# Side-chain choices in a minibinder against ribosomal protein uL23

The target, bacterial large ribosomal subunit protein uL23, presents a surface on which greasy and charged side chains lie close together across helices, strands and loops. A binder has to shield nonpolar surface from water without burying polar groups that have no partner. Here that task falls to a helical minibinder of 94 residues.

Target sequence: MTLEAAEIVLRPVISEKSMDQTQRGKYTFAVHDDANKFQIADAVEELFKVTVLEVNVLTTRPKESRSRRRGATKGRTSPWKKAVVTVGPNDKIEFFEGV

Starting binder sequence: SMRLFSLYMAFLIAHIVLRILLRKLARVKREGGKGAPALIRKLERLIRAWMRRARRLERMTMEVAAEEEDEDTKRMVKAIVKASKAQLQKVINQ

Modelled complex:
Amino acid sequence: MTLEAAEIVLRPVISEKSMDQTQRGKYTFAVHDDANKFQIADAVEELFKVTVLEVNVLTTRPKESRSRRRGATKGRTSPWKKAVVTVGPNDKIEFFEGV
Amino acid sequence: SMRLFSLYMAFLIAHIVLRILLRKLARVKREGGKGAPALIRKLERLIRAWMRRARRLERMTMEVAAEEEDEDTKRMVKAIVKASKAQLQKVINQ
């Protein structure tokens, strides 16, 4: 089954680090677990009309929460896949022009 | 604030995704072809899910924006949200 671009790119990952990286043309997204780096590159190019130079993919690890100390109930986050997408030097992923 | 910026960015991405999905749906309906009914159902399901998410993100963004101290930032966010909603409605009405 072919994944649509809207199924591959789930949400932006916004932090001070990821926002700093946008100045170097790097953008971070949460992506579908089944998407490989080539599918991610194609999806970002389709959705944002940019040229993708590189995609670095990593999977986050579940963390144990402090609520574990209070009982058996787990407050764990689920693993998810993160992609750092590098775009061409003349390209930007601008979410809205005029800002 | 980083919270406002996070919500605002997620809102904008949802609207970009919706516009692309709506345009693709219109194209598939217009052209037809083998597999079009299944693709139409998939696209409609995706559009409904992203619409719900976009509405939630809009509410959260506007709520957090109301608490923002920087009036220029607050005004900018409100204007962009309004413009993006108007743009999305135009695509829906096509």
């Amino acid at each position: 089954m072919t994944l649509e671009a809207a199924e591959i790119v789930l949400r932006p990952v916004i932090s001070e680090k990821s926002m700093d990286q946008t100045q170097r043309g790097k953008y971070t997204f949460a992506v579908h677990d089944d998407a490989n780096k080539f599918q991610i590159a194609d999806a970002v190019e389709e959705l944002f009309k940019v040229t993708v130079l590189e995609v670095n993919v990593l999977t986050t690890r579940p963390k144990e929460s402090r609520s574990r100390r209070r009982g058996a109930t787990k407050g764990r986050t689920s693993p998810w896949k993160k992609a750092v997408v590098t775009v061409g030097p003349n390209d930007k992923i601008e979410f809205f022009e005029g800002v | 604030s980083m919270r406002l910026f996070s919500l605002y960015m997620a809102f904008l991405i949802a609207h970009i995704v919706l516009r692309i999905l709506l345009r693709k749906l219109a194209r598939v309906k217009r052209e037809g072809g083998k597999g079009a009914p299944a693709l139409i159902r998939k696209l409609e399901r995706l559009i409904r899910a992203w619409m719900r998410r976009a509405r939630r993100l809009e509410r959260m963004t506007m709520e957090v924006a109301a608490e923002e101290e920087d009036e220029d930032t607050k005004r900018m966010v409100k204007a962009i949200v309004k413009a993006s909603k108007a743009q999305l409605q135009k695509v829906i009405n096509q």

All structures and binding outcomes here come from a structure prediction model, not from measurement. Each candidate is made from, and compared with, the best design so far, called the template. Mutations always refer to the binder.

1. Predicted affinity class for L12->F, I13->N and L46->Y together: compromised. Helix 1 gains an aromatic ring and a polar amide, while helix 2 gains a phenol. Neither template nor candidate settles into a reliable position on the target, so there are no contacts to compare, and no single mutation can be blamed.

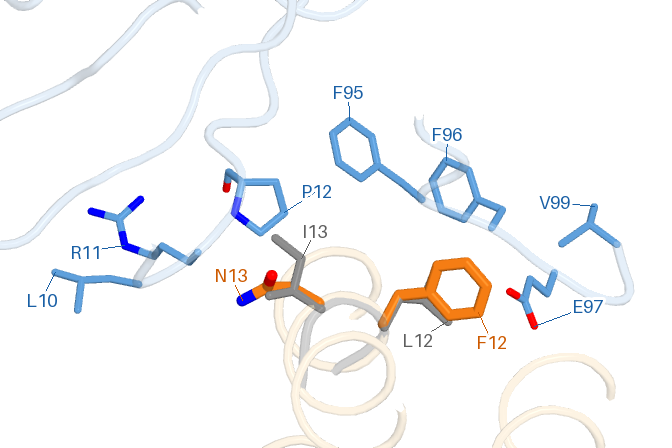
I13->N and L12->F, with the old binder laid onto the new pose, show old side chains in gray, new ones in orange, and target L10, R11, P12, F95 and F96 in blue. Throughout, dashed lines are the polar contacts of just the one model drawn; a bond that most other predictions lack is treated as absent in the text.

2. In this model, K42->N appears to leave the binder worse at binding the target. A long, positive side chain on helix 2 becomes a short, neutral one. Charge or reach may matter, but neither design docks convincingly enough to tell.

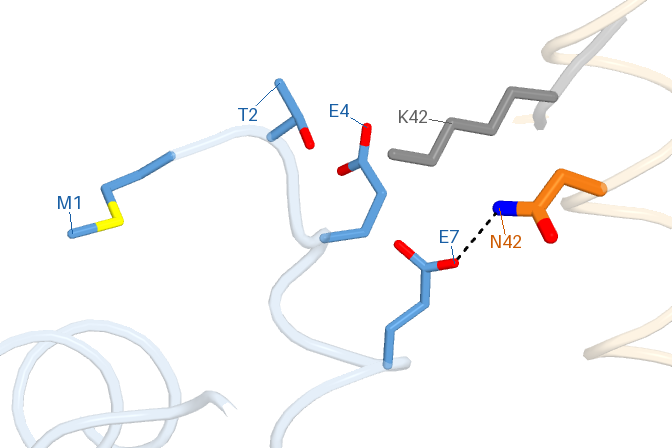
K42->N is shown with target M1, T2, E4 and E7.

3. Per the computation, M2->R appears to compromise binding. Near the start of helix 1, a flexible nonpolar chain gives way to a charged group that is costly to bury. With both poses uncertain, that is only a possible explanation.

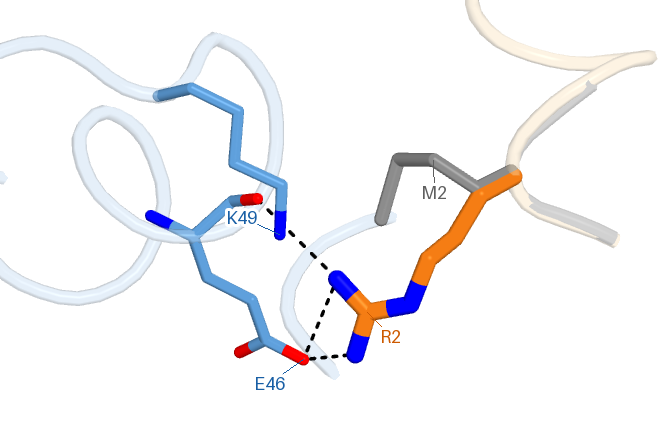
M2->R is shown with target E46 and K49, the old binder laid onto the new pose.

4. The R53->Q candidate is predicted to lose affinity for the target. Glutamine can still form hydrogen bonds from helix 2, but it is shorter than arginine and uncharged. No dependable contacts are available to explain the loss.

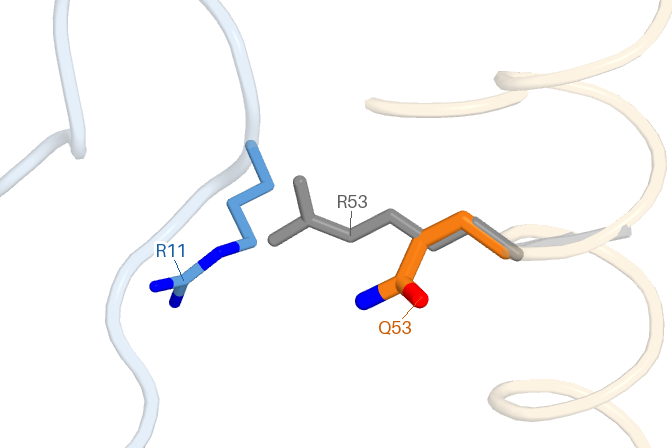
R53->Q appears with target R11, the old binder overlaid on the new pose.

5. After M9->G, K24->R and A83->G, the binder is expected to show about the same affinity as the template, which is retained. Glycines in helices 1 and 3 remove side chains and would normally loosen a helix, while arginine preserves a positive charge. A tie between two designs without a clear binding mode says little about whether these positions matter.

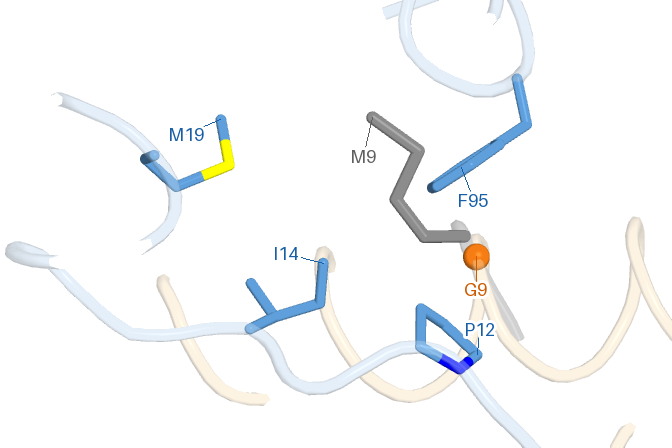
M9->G is shown with target P12, I14, M19 and F95.

6. The model's guess is that I16->F weakens binding. This helix 1 position stays hydrophobic but becomes larger and flatter. The ring may be harder to accommodate, although the poses are too uncertain to establish a clash.

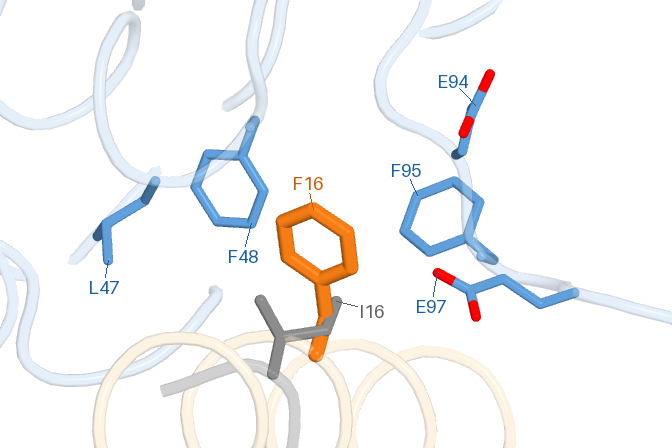
I16->F is drawn with target L47, F48, E94, F95 and E97.

7. Predicted affinity class for F5->I, A10->I and I80->Y: essentially unaltered. Helix 1 loses bulk at one position and gains it at another, and helix 3 acquires a ring. Without a trustworthy interface, we cannot tell whether the effects are small or cancel. The template stays.

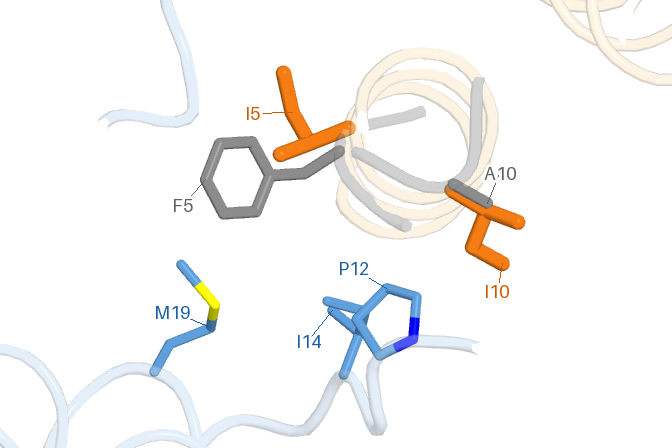
F5->I and A10->I are shown with target P12, I14 and M19.

8. In this model, M2->K, S6->V and I80->L appear to leave the binder worse at binding the target. As in candidate 3, a positive charge replaces binder M2, but the added valine on helix 1 or the reshaped side chain on helix 3 could equally be responsible. Docking remains unresolved.

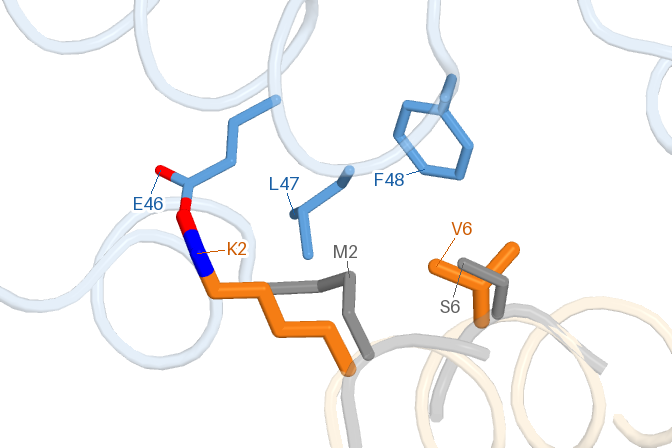
M2->K and S6->V appear with target E46, L47 and F48, the old binder laid onto the new pose.

9. Per the prediction, K24->L appears to compromise binding. Leucine suits a helix but removes a positive charge late in helix 1. The tied candidate 5 keeps that charge, which hints that it is useful, though no reliable contacts support the inference here.

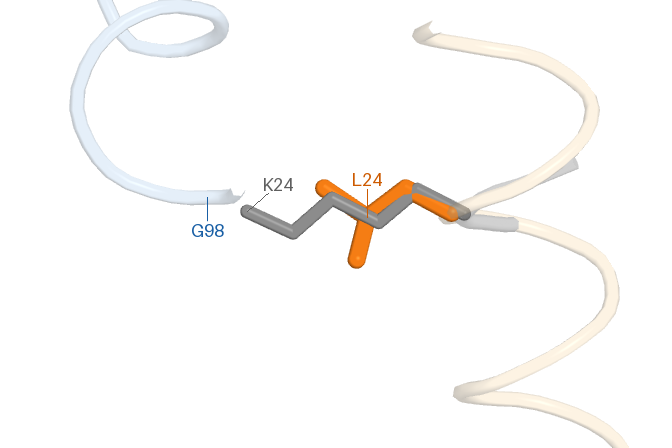
K24->L is shown with target G98, the old binder overlaid on the new pose.

10. The W50->Y candidate is expected to lose affinity for the target. Tyrosine keeps an aromatic ring and a hydrogen-bond donor on helix 2, but shrinks the ring and moves the donor. The binder's placement is too doubtful to say which change counts.

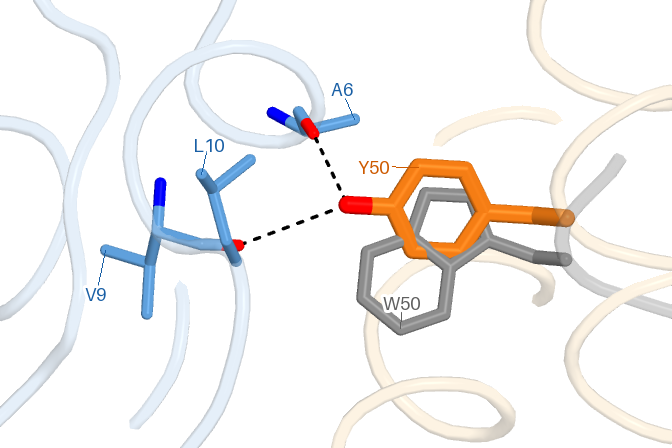
W50->Y is shown with target A6, V9 and L10.

11. After W50->V, the binder shows a computed loss in affinity relative to the template. Valine removes both ring and donor, and again no firm pose emerges. The two replacements together suggest that tryptophan's large indole offers something these smaller side chains lack.

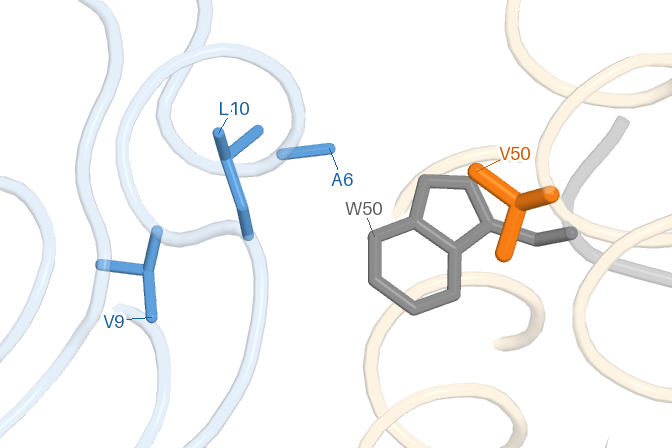
W50->V is drawn with target A6, V9 and L10.

12. The model's guess is that I13->F strengthens binding greatly. The binder now takes a well-defined pose, with F13 on helix 1 nestled against target V9, L10, R11, P12, L47, F48 and F95. These residues come from a strand, a helix and loops, and form a largely hydrophobic pocket. A broad ring probably spans it better than isoleucine can, while also meeting the target's phenylalanines. This candidate replaces the starting design as the template.

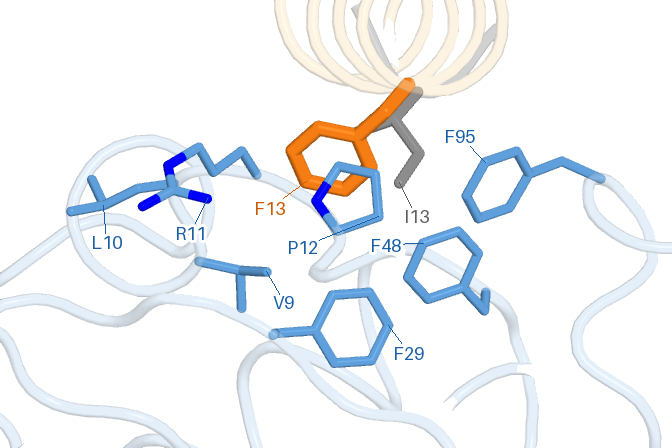
I13->F is shown with target V9, L10, R11, P12, F29, F48 and F95.

13. Predicted affinity class for F13->P: severely compromised. The ring that lies against target V9 through P12, L47, F48 and F95 is gone, and the defined pose goes with it. Proline also lacks the backbone NH that a helix uses for hydrogen bonding, so it may distort helix 1 as well as vacate the pocket. The template keeps F13.

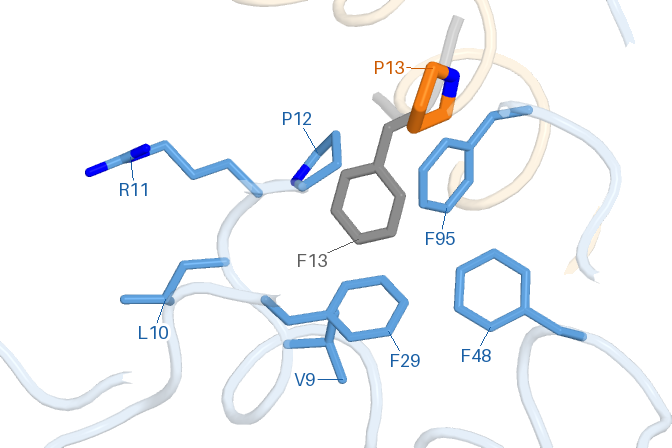
F13->P is drawn with target V9, L10, R11, P12, F29, F48 and F95.

14. In this model, F5->L, A10->Q and I20->V appear to leave the binder better at binding the target. All lie on helix 1. Binder L5 retains the contacts with target I14 and M19, and binder V20 still meets target L47. Binder Q10 rests against target P12, which alanine only grazes. Elsewhere, binder M2 gains target S15 and E16, and binder Y8 gains target G98, while binder W50 loses target L10. Longer reach in the middle of the helix and less bulk on either side may seat it better, but the contributions cannot be separated. All three mutations enter the template.

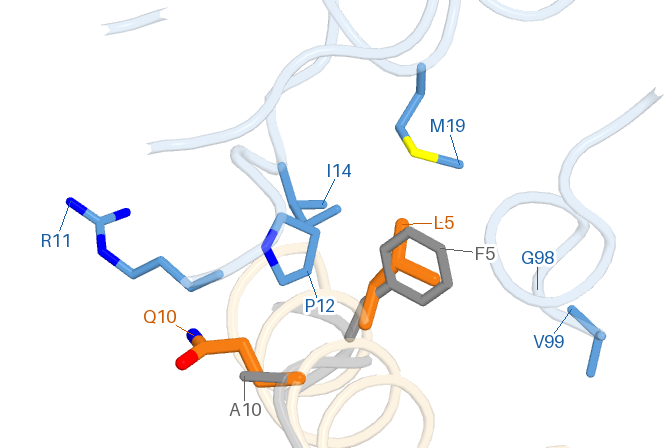
F5->L and A10->Q are shown with target R11, P12, I14, M19, G98 and V99.

15. Per the computation, L22->Y appears to be neutral. Neither side chain at this helix 1 position makes lasting contact with the target, which probably explains the indifference. Contacts from binder L5 to target M19 and from binder Y8 to target G98 lapse at no evident cost. The mutation is not kept.

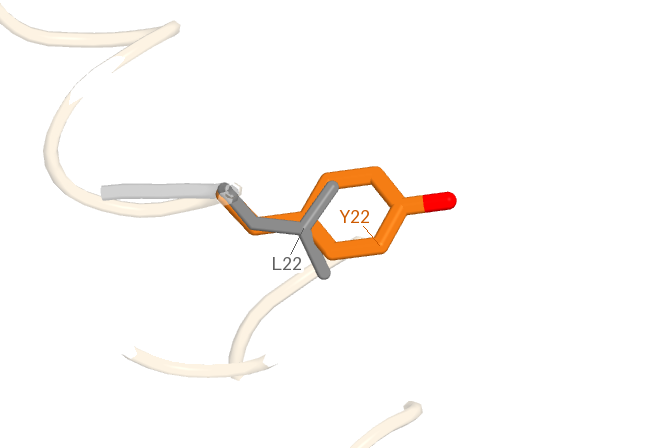
L22->Y is shown with no target residue close enough to draw.

16. The candidate with I16->T, R53->I and M60->E is predicted to roughly keep the affinity of the template. On helix 1, the smaller, more polar T16 holds on to target F48 but loses target F95. On helix 2, isoleucine cannot make arginine's hydrogen bond to the backbone of target L10, and position 60 has no persistent target partner either way. Binder F13 gains target F29, while binder M2, L5 and Y8 lose target S15, M19 and G98, respectively. These contacts, mostly losses, do not readily explain a tie. The template is unchanged.

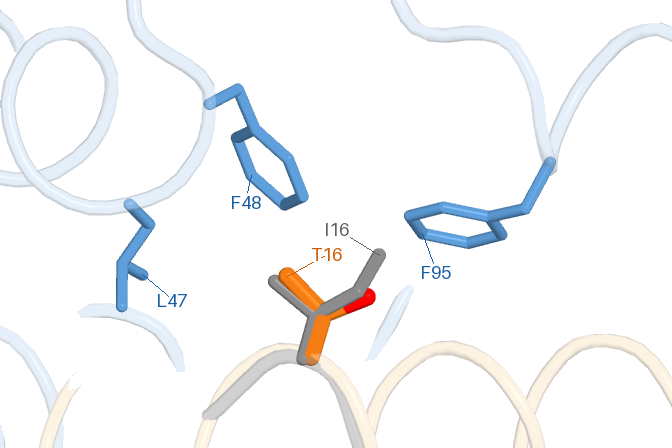
I16->T is shown with target L47, F48 and F95.

17. After Y8->L, the binder is expected to show a gain in affinity over the template. Tyrosine at this helix 1 position lies against target G98, whereas leucine meets target F96, a much larger nonpolar partner. Binder L12 and I80 also come to touch target F96, and binder Q10 gains target R11, although binder L5 loses target M19. The likely benefit is a hydrophobic cluster in which helices 1 and 3 shelter the target's ring together. The mutation is carried forward.

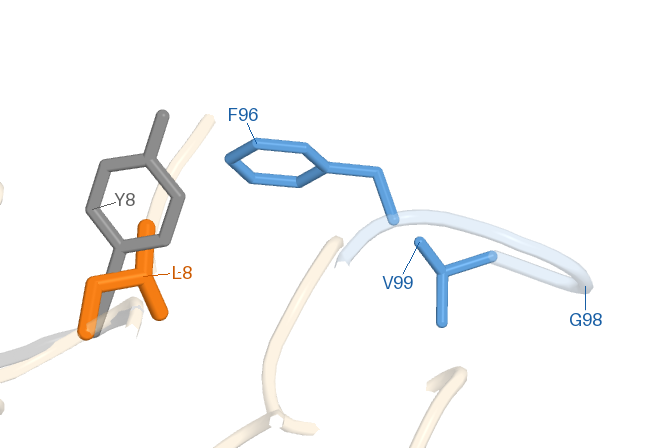
Y8->L is shown with target F96, G98 and V99.

Candidate 17 is the best design overall. It carries F5->L, Y8->L, A10->Q, I13->F and I20->V, has a confidently modelled interface, and is predicted to bind far better than the starting design.

Final binder sequence: SMRLLSLLMQFLFAHIVLRVLLRKLARVKREGGKGAPALIRKLERLIRAWMRRARRLERMTMEVAAEEEDEDTKRMVKAIVKASKAQLQKVINQ

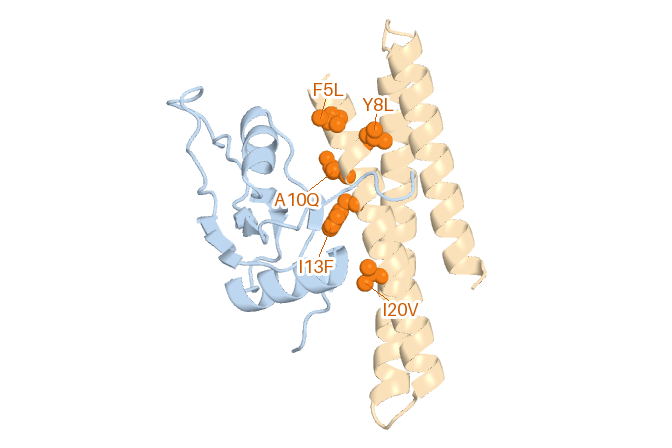
The final complex shows the target in pale blue and the binder in pale orange, with side chains that differ from the start as orange spheres.

Above all, the predictions favor phenylalanine at binder position 13, in the pocket lined by target V9 through P12, L47, F48 and F95. They also prefer leucine to tyrosine at binder position 8, where it joins binder M9, L12 and I80 around target F96. Moderately sized side chains complete this face of helix 1: binder L5 meets target I14, binder Q10 meets target R11 and P12, and binder V20 meets target L47, a trio supported only as a set. Binder I16 lies against target F48 and F95.

Polar contacts border this core in the final model. Binder K24 forms salt bridges with target E4 and E46. Binder K42 pairs with target E7 and hydrogen-bonds to the backbone of target T2. Binder W50 rests on target A6 and L10 and hydrogen-bonds to the former's backbone. These contacts suggest why long positive side chains and an indole suit those positions, although the replacements there are all made in designs with uncertain poses.

The predictions argue most strongly against proline at binder position 13. With the same caution about uncertain poses, they also disfavor arginine at binder position 2, phenylalanine at 16, glutamine at 53, loss of charge at 24 or 42, and a smaller side chain at 50. What they favor is an unbroken helix with a central aromatic anchor, mostly aliphatic packing around it, and positive charges facing the target's glutamates.